The surface covered by this nanobody lay mostly on helices of its target, an SCP2 domain-containing protein from Cordycipitaceae. It mixed hydrophobic side chains with acids and amides, and extended onto a segment near the C-terminus. All structures and binding effects described here came from computational prediction, not from experiment.

Target sequence: MSVSNEKIPASQLFDVINEQLSENPDEVRDAIKKGNGIFAFTIKGNSGVTDSWHVDLKSTGRVGKGIGEKPSVTVVLDEDNFTKLFLGQANPQNLFMTGKLKIKGNLMKAMALQPILQVIRVKAKL

Starting nanobody: QVKLQQSGGGLVQPGGSLRLSCAASESIFGVSLWGWYRQAPGNQRELVATILNGDSTTYADSVKGRFTISRDNAKNTVYLQMNNLEPGDTAVYYCNLLSRSRSRRLRDYWGQGTQVTVSS

Backbone model:
């Protein structure tokens, strides 16, 4: 079941996150422990459409549509920078300092996004 | 297990063009995020371009307008067309695939690297 918005192609990455969380209980437990909160994302698509998702790292360990209930932090960024953030090719501090990421709520949790995303991702090295 | 085989690259004069290819050894199912990265000596590896399902692309600012990422799903292959090359584009270029294959885990797969040298 997809949570993506066709008008924001980078939102497919939320389906990736959701699949990783649903299929990897140990990674979910670790991600909940590290996150201990609800992380909301408001993404501005290249088309001009804006939409939101949340990653619940407090109870469910799942992705949902919308900002969720009482998110610990909401980050606002465009879809290109979201893709870079997911890939570990940008960090939240640099994006924030350059105005490419805006933060509502807990600043320290926003700065922890990169290590949290890395716990969710598993890399295959050959 | 998925292996990525790169081809292309080489020596080219400034203003020239090259096309890099990267083929996966087996079919990829589900969401896939292909990427090209490059690394010059003494520098960190940097993102050059990505492509998601539905041909959504992202580019580094330094290559916008000059480089084009594309994919051929029937061949499980991603391409990087590099036009108007500059000496600053000299690097080893790596392809990357982030996807879920037959395992239930999301995996990064990396190609072996291809040298691109832009020199007069």
């Amino acid at each position: 079941m997809s949570v993506s918005n066709e008008k924001i192609p980078a939102s497919q990455l939320f389906d990736v996150i959701n699949e990783q969380l649903s299929e990897n209980p140990d990674e979910v437990r670790d991600a909940i422990k590290k996150g201990n909160g609800i992380f909301a994302f408001t993404i501005k698509g290249n088309s001009g459409v804006t939409d939101s998702w949340h990653v619940d790292l407090k109870s469910t360990g799942r992705v949902g549509k919308g900002i969720g209930e009482k998110p610990s932090v909401t980050v606002v960024l465009d879809e290109d920078n979201f893709t870079k953030l997911f890939l570990g090719q940008a960090n939240p501090q640099n994006l924030f300092m350059t105005g490419k990421l805006k933060i509502k709520g807990n600043l320290m949790k926003a700065m922890a996004l990169q290590p949290i995303l890395q716990v969710i991702r598993v890399k295959a090295k050959l | 297990q998925v292996k990525l085989q790169q081809s292309g690259g080489g020596l080219v004069q400034p203003g020239g063009s090259l096309r890099l290819s990267c083929a996966a050894s087996e079919s990829i199912f589900g969401v896939s995020l292909w990427g090209w990265y490059r690394q010059a000596p003494g520098n960190q590896r940097e993102l050059v371009a990505t492509i998601l399902n539905g041909d959504s692309t992202t580019y580094a600012d330094s290559v916008k307008g000059r480089f084009t990422i594309s994919r051929d799903n029937a061949k499980n292959t991603v391409y990087l067309q590099m036009n108007n090359l500059e000496p600053g584009d000299t690097a080893v270029y790596y392809c990357n695939l982030l996807s879920r294959s037959r395992s239930r885990r999301l995996r990064d797969y990396w190609g072996q690297g291809t040298q691109v040298t832009v020199s007069s």

Numbering runs sequentially along each chain, without an antibody scheme. At the start, the binder's CDR1 touched target V16 and L87, CDR2 met P9, Q12 and D80, and the framework rested on L87 and Q89. CDR3 reached target Q20, E23, E27, F86 and R121. Each variant carried one binder mutation and was compared with the current lead, the best design up to then.

For D55G, in CDR2, the predicted change in binding was negligible. Neither aspartate nor glycine made a lasting contact with the target, so the charge seemed dispensable. The starting design remained the lead.

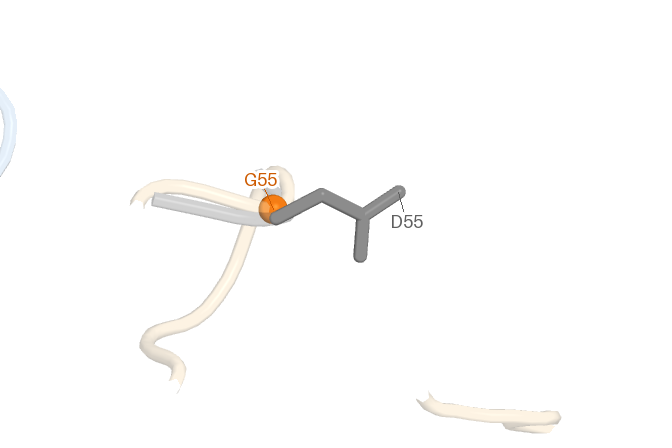
D55G, with no target residue near enough to draw; close-ups show old side chains in gray, new ones in orange and target residues in blue. Only one of the repeated predictions is pictured each time, with dashes for its possible hydrogen bonds; a bond that most other predictions lack is treated as absent in the text.

R105L, in CDR3, was expected to come out level with the current lead. Arginine had formed a salt bridge with target E27, whereas leucine only grazed N24. That bridge apparently added little here, and the mutation was not kept.

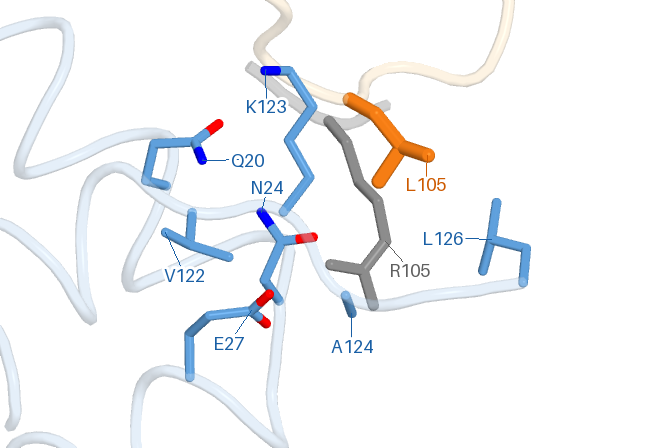
R105L among target Q20, N24, E27 and V122.

Introducing R100N into CDR3 was predicted to improve binding. Arginine had hardly reached target E19, but asparagine hydrogen-bonded to it. A short amide may have been easier to position than a long, flexible cation. This variant became the lead.

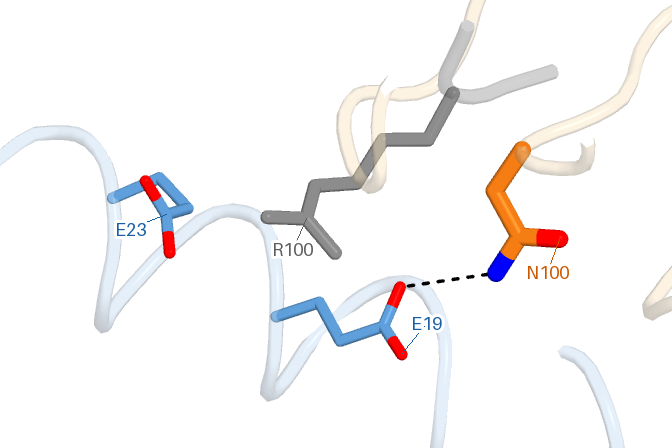
R100N beside target E19 and E23.

Relative to the current lead, L52S in CDR2 greatly weakened the modelled association. Leucine had packed against target A10; with serine, no reliable binding pose emerged. A small polar side chain probably could not replace that hydrophobic contact.

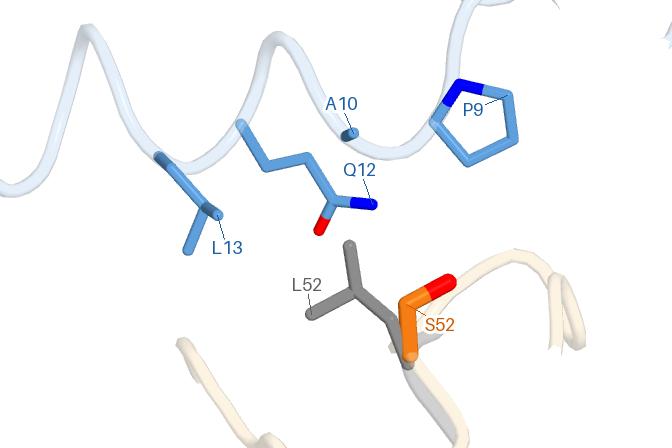
L52S laid onto the earlier design's pose, near target P9, A10, Q12 and L13.

For S56R, also in CDR2, the computed effect was a large decrease in binding. Serine had rested on target P9 and hydrogen-bonded to E79. The arginine variant could not be placed with confidence, perhaps because the site lacked room for so long a side chain.

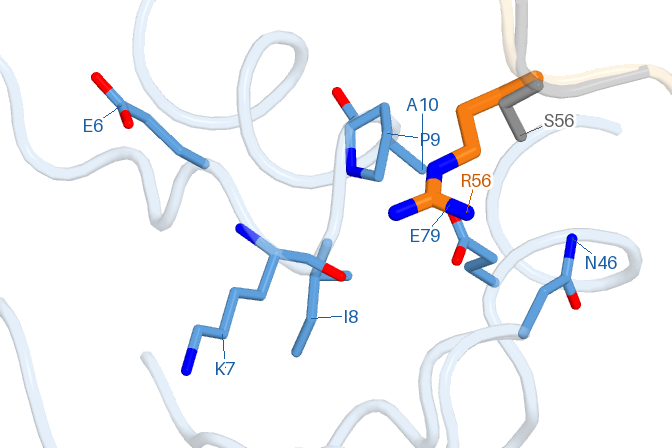
S56R laid onto the earlier design's pose, near target P9, A10 and E79.

L33I, in CDR1, was expected to finish ahead of the current lead. Leucine had packed on target T83 and L87, while isoleucine only brushed L13, F86 and L87. Elsewhere, binder T50 gained packing on L87, and binder L52 moved from A10 to Q12 and L13. Hydrogen bonds from binder S56 to E79 and from the binder Y59 backbone to K84 disappeared. The benefit may have come from CDR2 settling differently against the helices. The mutation was carried forward.

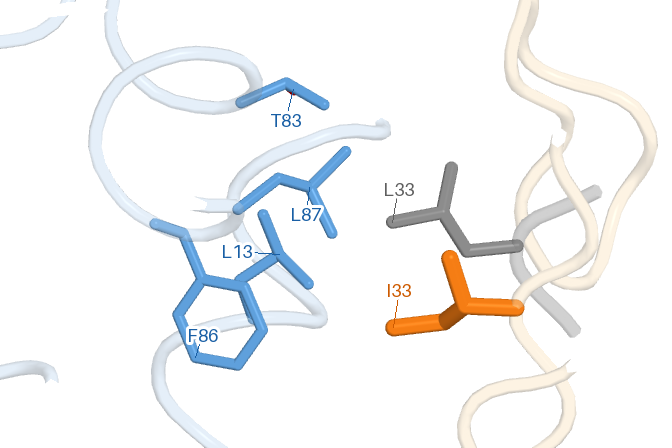
L33I facing target L13, T83, F86 and L87.

Placing R107P in CDR3 was predicted to weaken binding severely. Both residues merely skimmed target V122 and A124, so local contacts did not explain the result. Binder I33 gained packing on L13 and F86, but binder L52 lost Q12 and binder T58 lost D80. Proline restricts the backbone and may have shifted how the whole nanobody sat.

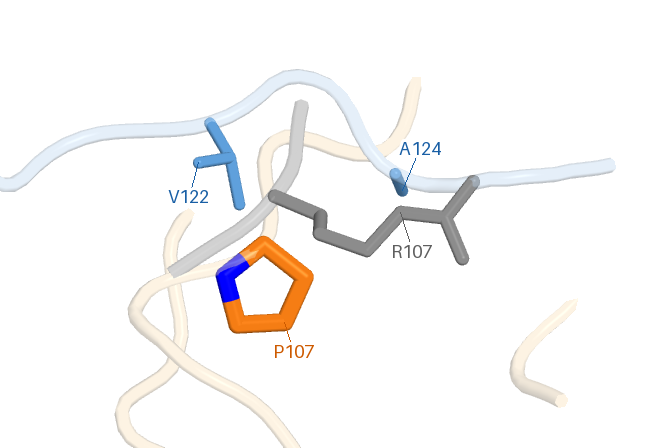
R107P beside target V122 and A124.

Compared with the current lead, R105Y weakened the predicted association. Arginine now packed on target E27 and V122 and formed a salt bridge with E27. Tyrosine packed on N24 and V122, and neighbouring binder L106 lost its backbone hydrogen bond with V122. Since leucine had been tolerated in an earlier design, the ring's disturbance of the backbone was a likelier cause than lost charge alone.

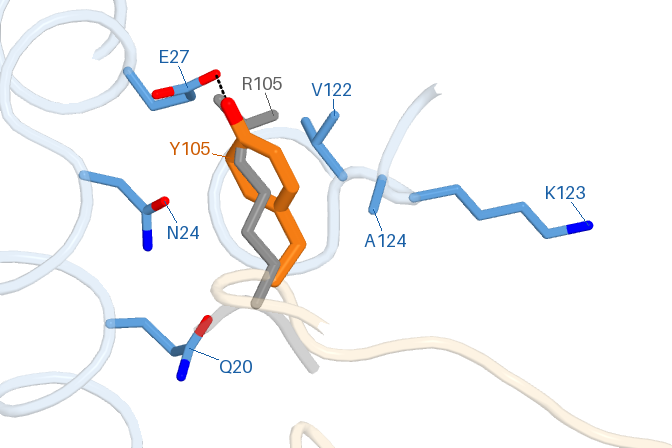
R105Y among target Q20, N24, E27 and V122.

For L98F, in CDR3, the predicted change was a steep drop in binding. Leucine had packed on target R121. Phenylalanine kept that contact and added F86, while binder R105 lost its packing on E27. The contacts hardly accounted for so large a drop, though the rigid ring may have crowded the site.

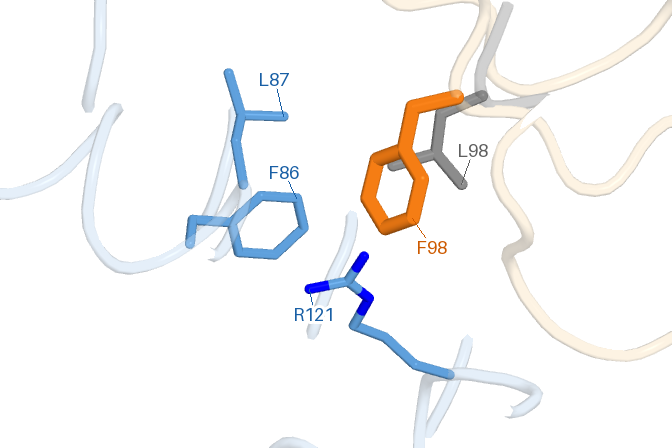
L98F near target F86, L87 and R121.

L106I, in CDR3, was expected to fall far behind the current lead. Leucine had packed on target V16, Q20 and R121 and made a backbone-to-backbone hydrogen bond with V122. Isoleucine retained only V16, and binder L52 lost Q12. Branching next to the backbone probably spoiled the fit despite the unchanged size.

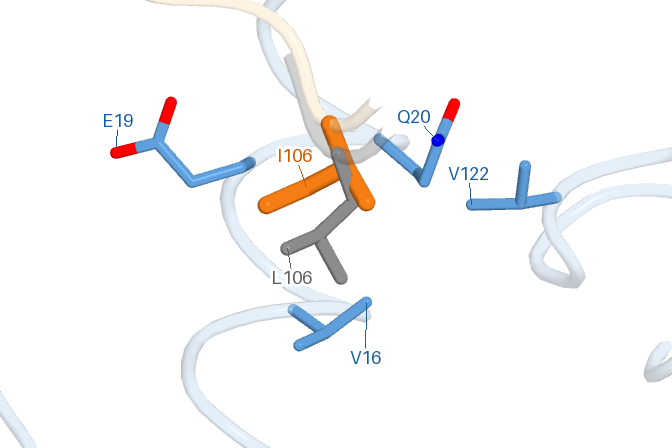
L106I with the old binder laid onto the new pose, near target V16, E19, Q20 and V122.

Introducing L106V was predicted to weaken binding sharply too. Valine packed on target Q20 and bonded to it through its backbone, but lost leucine's contacts with V16, R121 and V122. Binder N100 regained a hydrogen bond to E19, while binder L52 left Q12 and L13. Valine shares isoleucine's beta branch, which again suggested that shape mattered here.

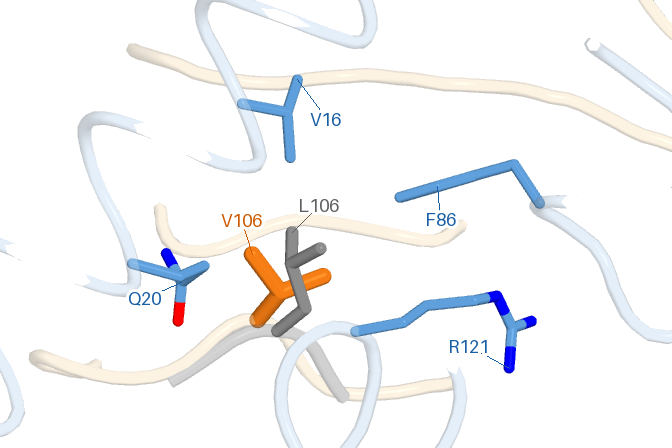
L106V among target V16, Q20, F86 and R121.

Relative to the current lead, G54K in CDR2 strengthened the modelled association. Glycine had made no stable contact. Lysine packed on target Q12 and hydrogen-bonded to it through the backbone, and binder R104 gained a backbone hydrogen bond to Q20. No salt bridge appeared, so lysine's long hydrocarbon stem may have mattered more than its charge. This variant became the lead.

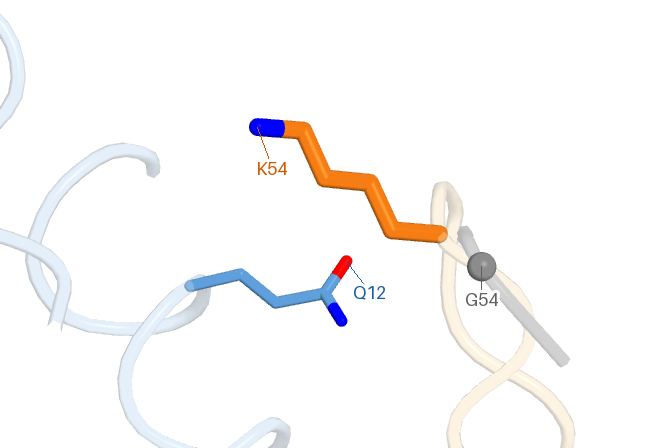
G54K beside target Q12.

For R104E, in CDR3, the computed effect was a decrease in binding. Arginine had made that backbone bond to target Q20, a hydrogen bond to N24 and a salt bridge with E27. Glutamate held none of them, plausibly because nearby acids repelled it. Binder R105 gained a bond to N24 but lost one to the Q118 backbone, while binder L106 lost its bond with V122 and binder W110 its packing on L126.

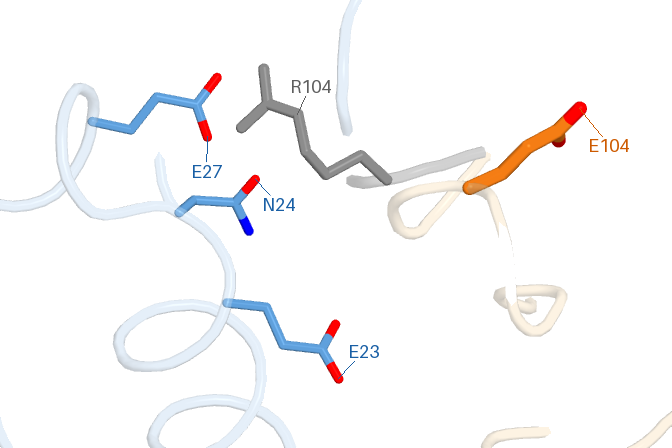
R104E facing target E23, N24 and E27.

I33V was expected to come out well behind the current lead. Isoleucine's light touches on target L13, F86 and L87 vanished, as did hydrogen bonds from binder N53 to Q12, T58 to D80 and R104 to Q20. One carbon shorter than leucine or isoleucine, valine may have been too small to support the surrounding interface.

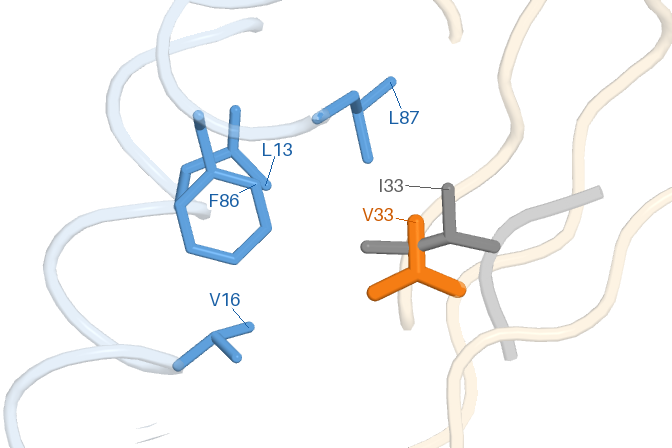
I33V near target L13, V16, F86 and L87.

Putting L52E into the binder was predicted to weaken binding greatly. Leucine now packed on target Q12 and L13, and glutamate yielded no trustworthy pose. Burying a charge against this partly hydrophobic patch would probably have been costly.

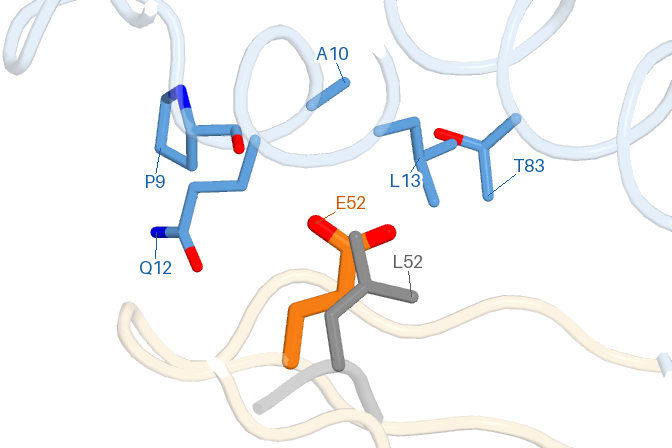
L52E near target P9, A10, Q12 and L13.

Relative to the current lead, a repeat of L52S severely weakened the modelled association. With leucine's packing on target Q12 and L13 removed, the complex again had no dependable pose. The apparent need for a hydrophobic side chain had outlasted the change in its partners.

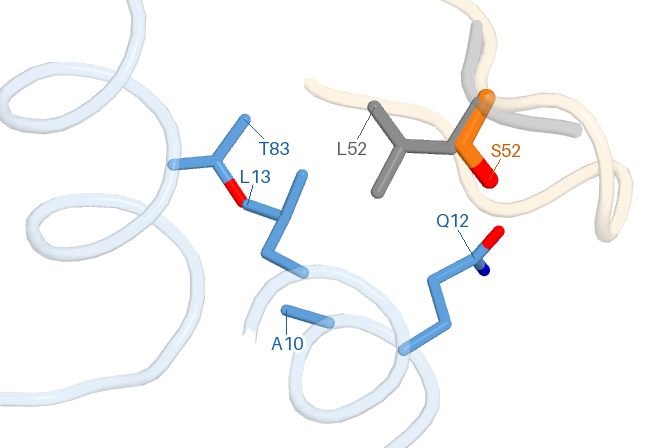
L52S laid onto the earlier design's pose, near target A10, Q12, L13 and T83.

For R104F, the predicted change was a decrease in binding. Phenylalanine only grazed target Q20, E23 and N24, replacing neither arginine's hydrogen bonds nor its salt bridge with E27. A neutral ring also falling short suggested that arginine's polar contacts were useful in themselves.

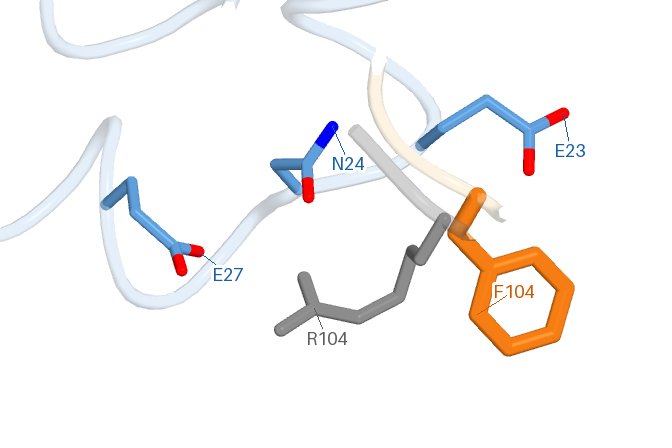
R104F facing target E23, N24 and E27.

The best design overall combined R100N, L33I and G54K, and was predicted to bind far better than the start, with a confidently modelled interface.

Final nanobody: QVKLQQSGGGLVQPGGSLRLSCAASESIFGVSIWGWYRQAPGNQRELVATILNKDSTTYADSVKGRFTISRDNAKNTVYLQMNNLEPGDTAVYYCNLLSNSRSRRLRDYWGQGTQVTVSS

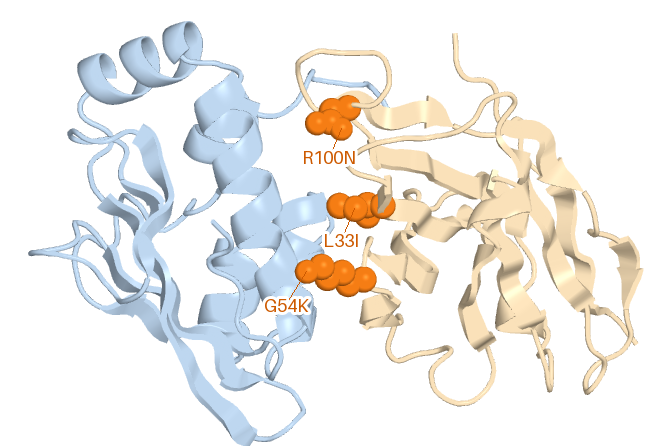
The final complex, with the target pale blue, the binder pale orange and side chains that differ from the start as orange spheres.

For this target, the predictions favored aliphatic side chains of particular shapes: binder L52 against target Q12 and L13, L98 against R121, and L106 against Q20 and R121, its backbone paired with I120 and V122. Isoleucine was preferred at binder position 33 despite its light contacts. Among polar residues, they favored binder K54 on target Q12, a small S56 beside P9, R104 toward N24 and E27, and a short amide at 100, whose partner in the final model was Q20. Binder Y37 and L47 on target Q89, T58 on D80, and D108 on R121 also formed part of the interface but were never varied.

The predictions argued against polar or acidic residues at binder position 52, valine at 33, arginine at 56, beta branching at 106, proline at 107, an acid at 104, and aromatic rings at 98, 104 or 105.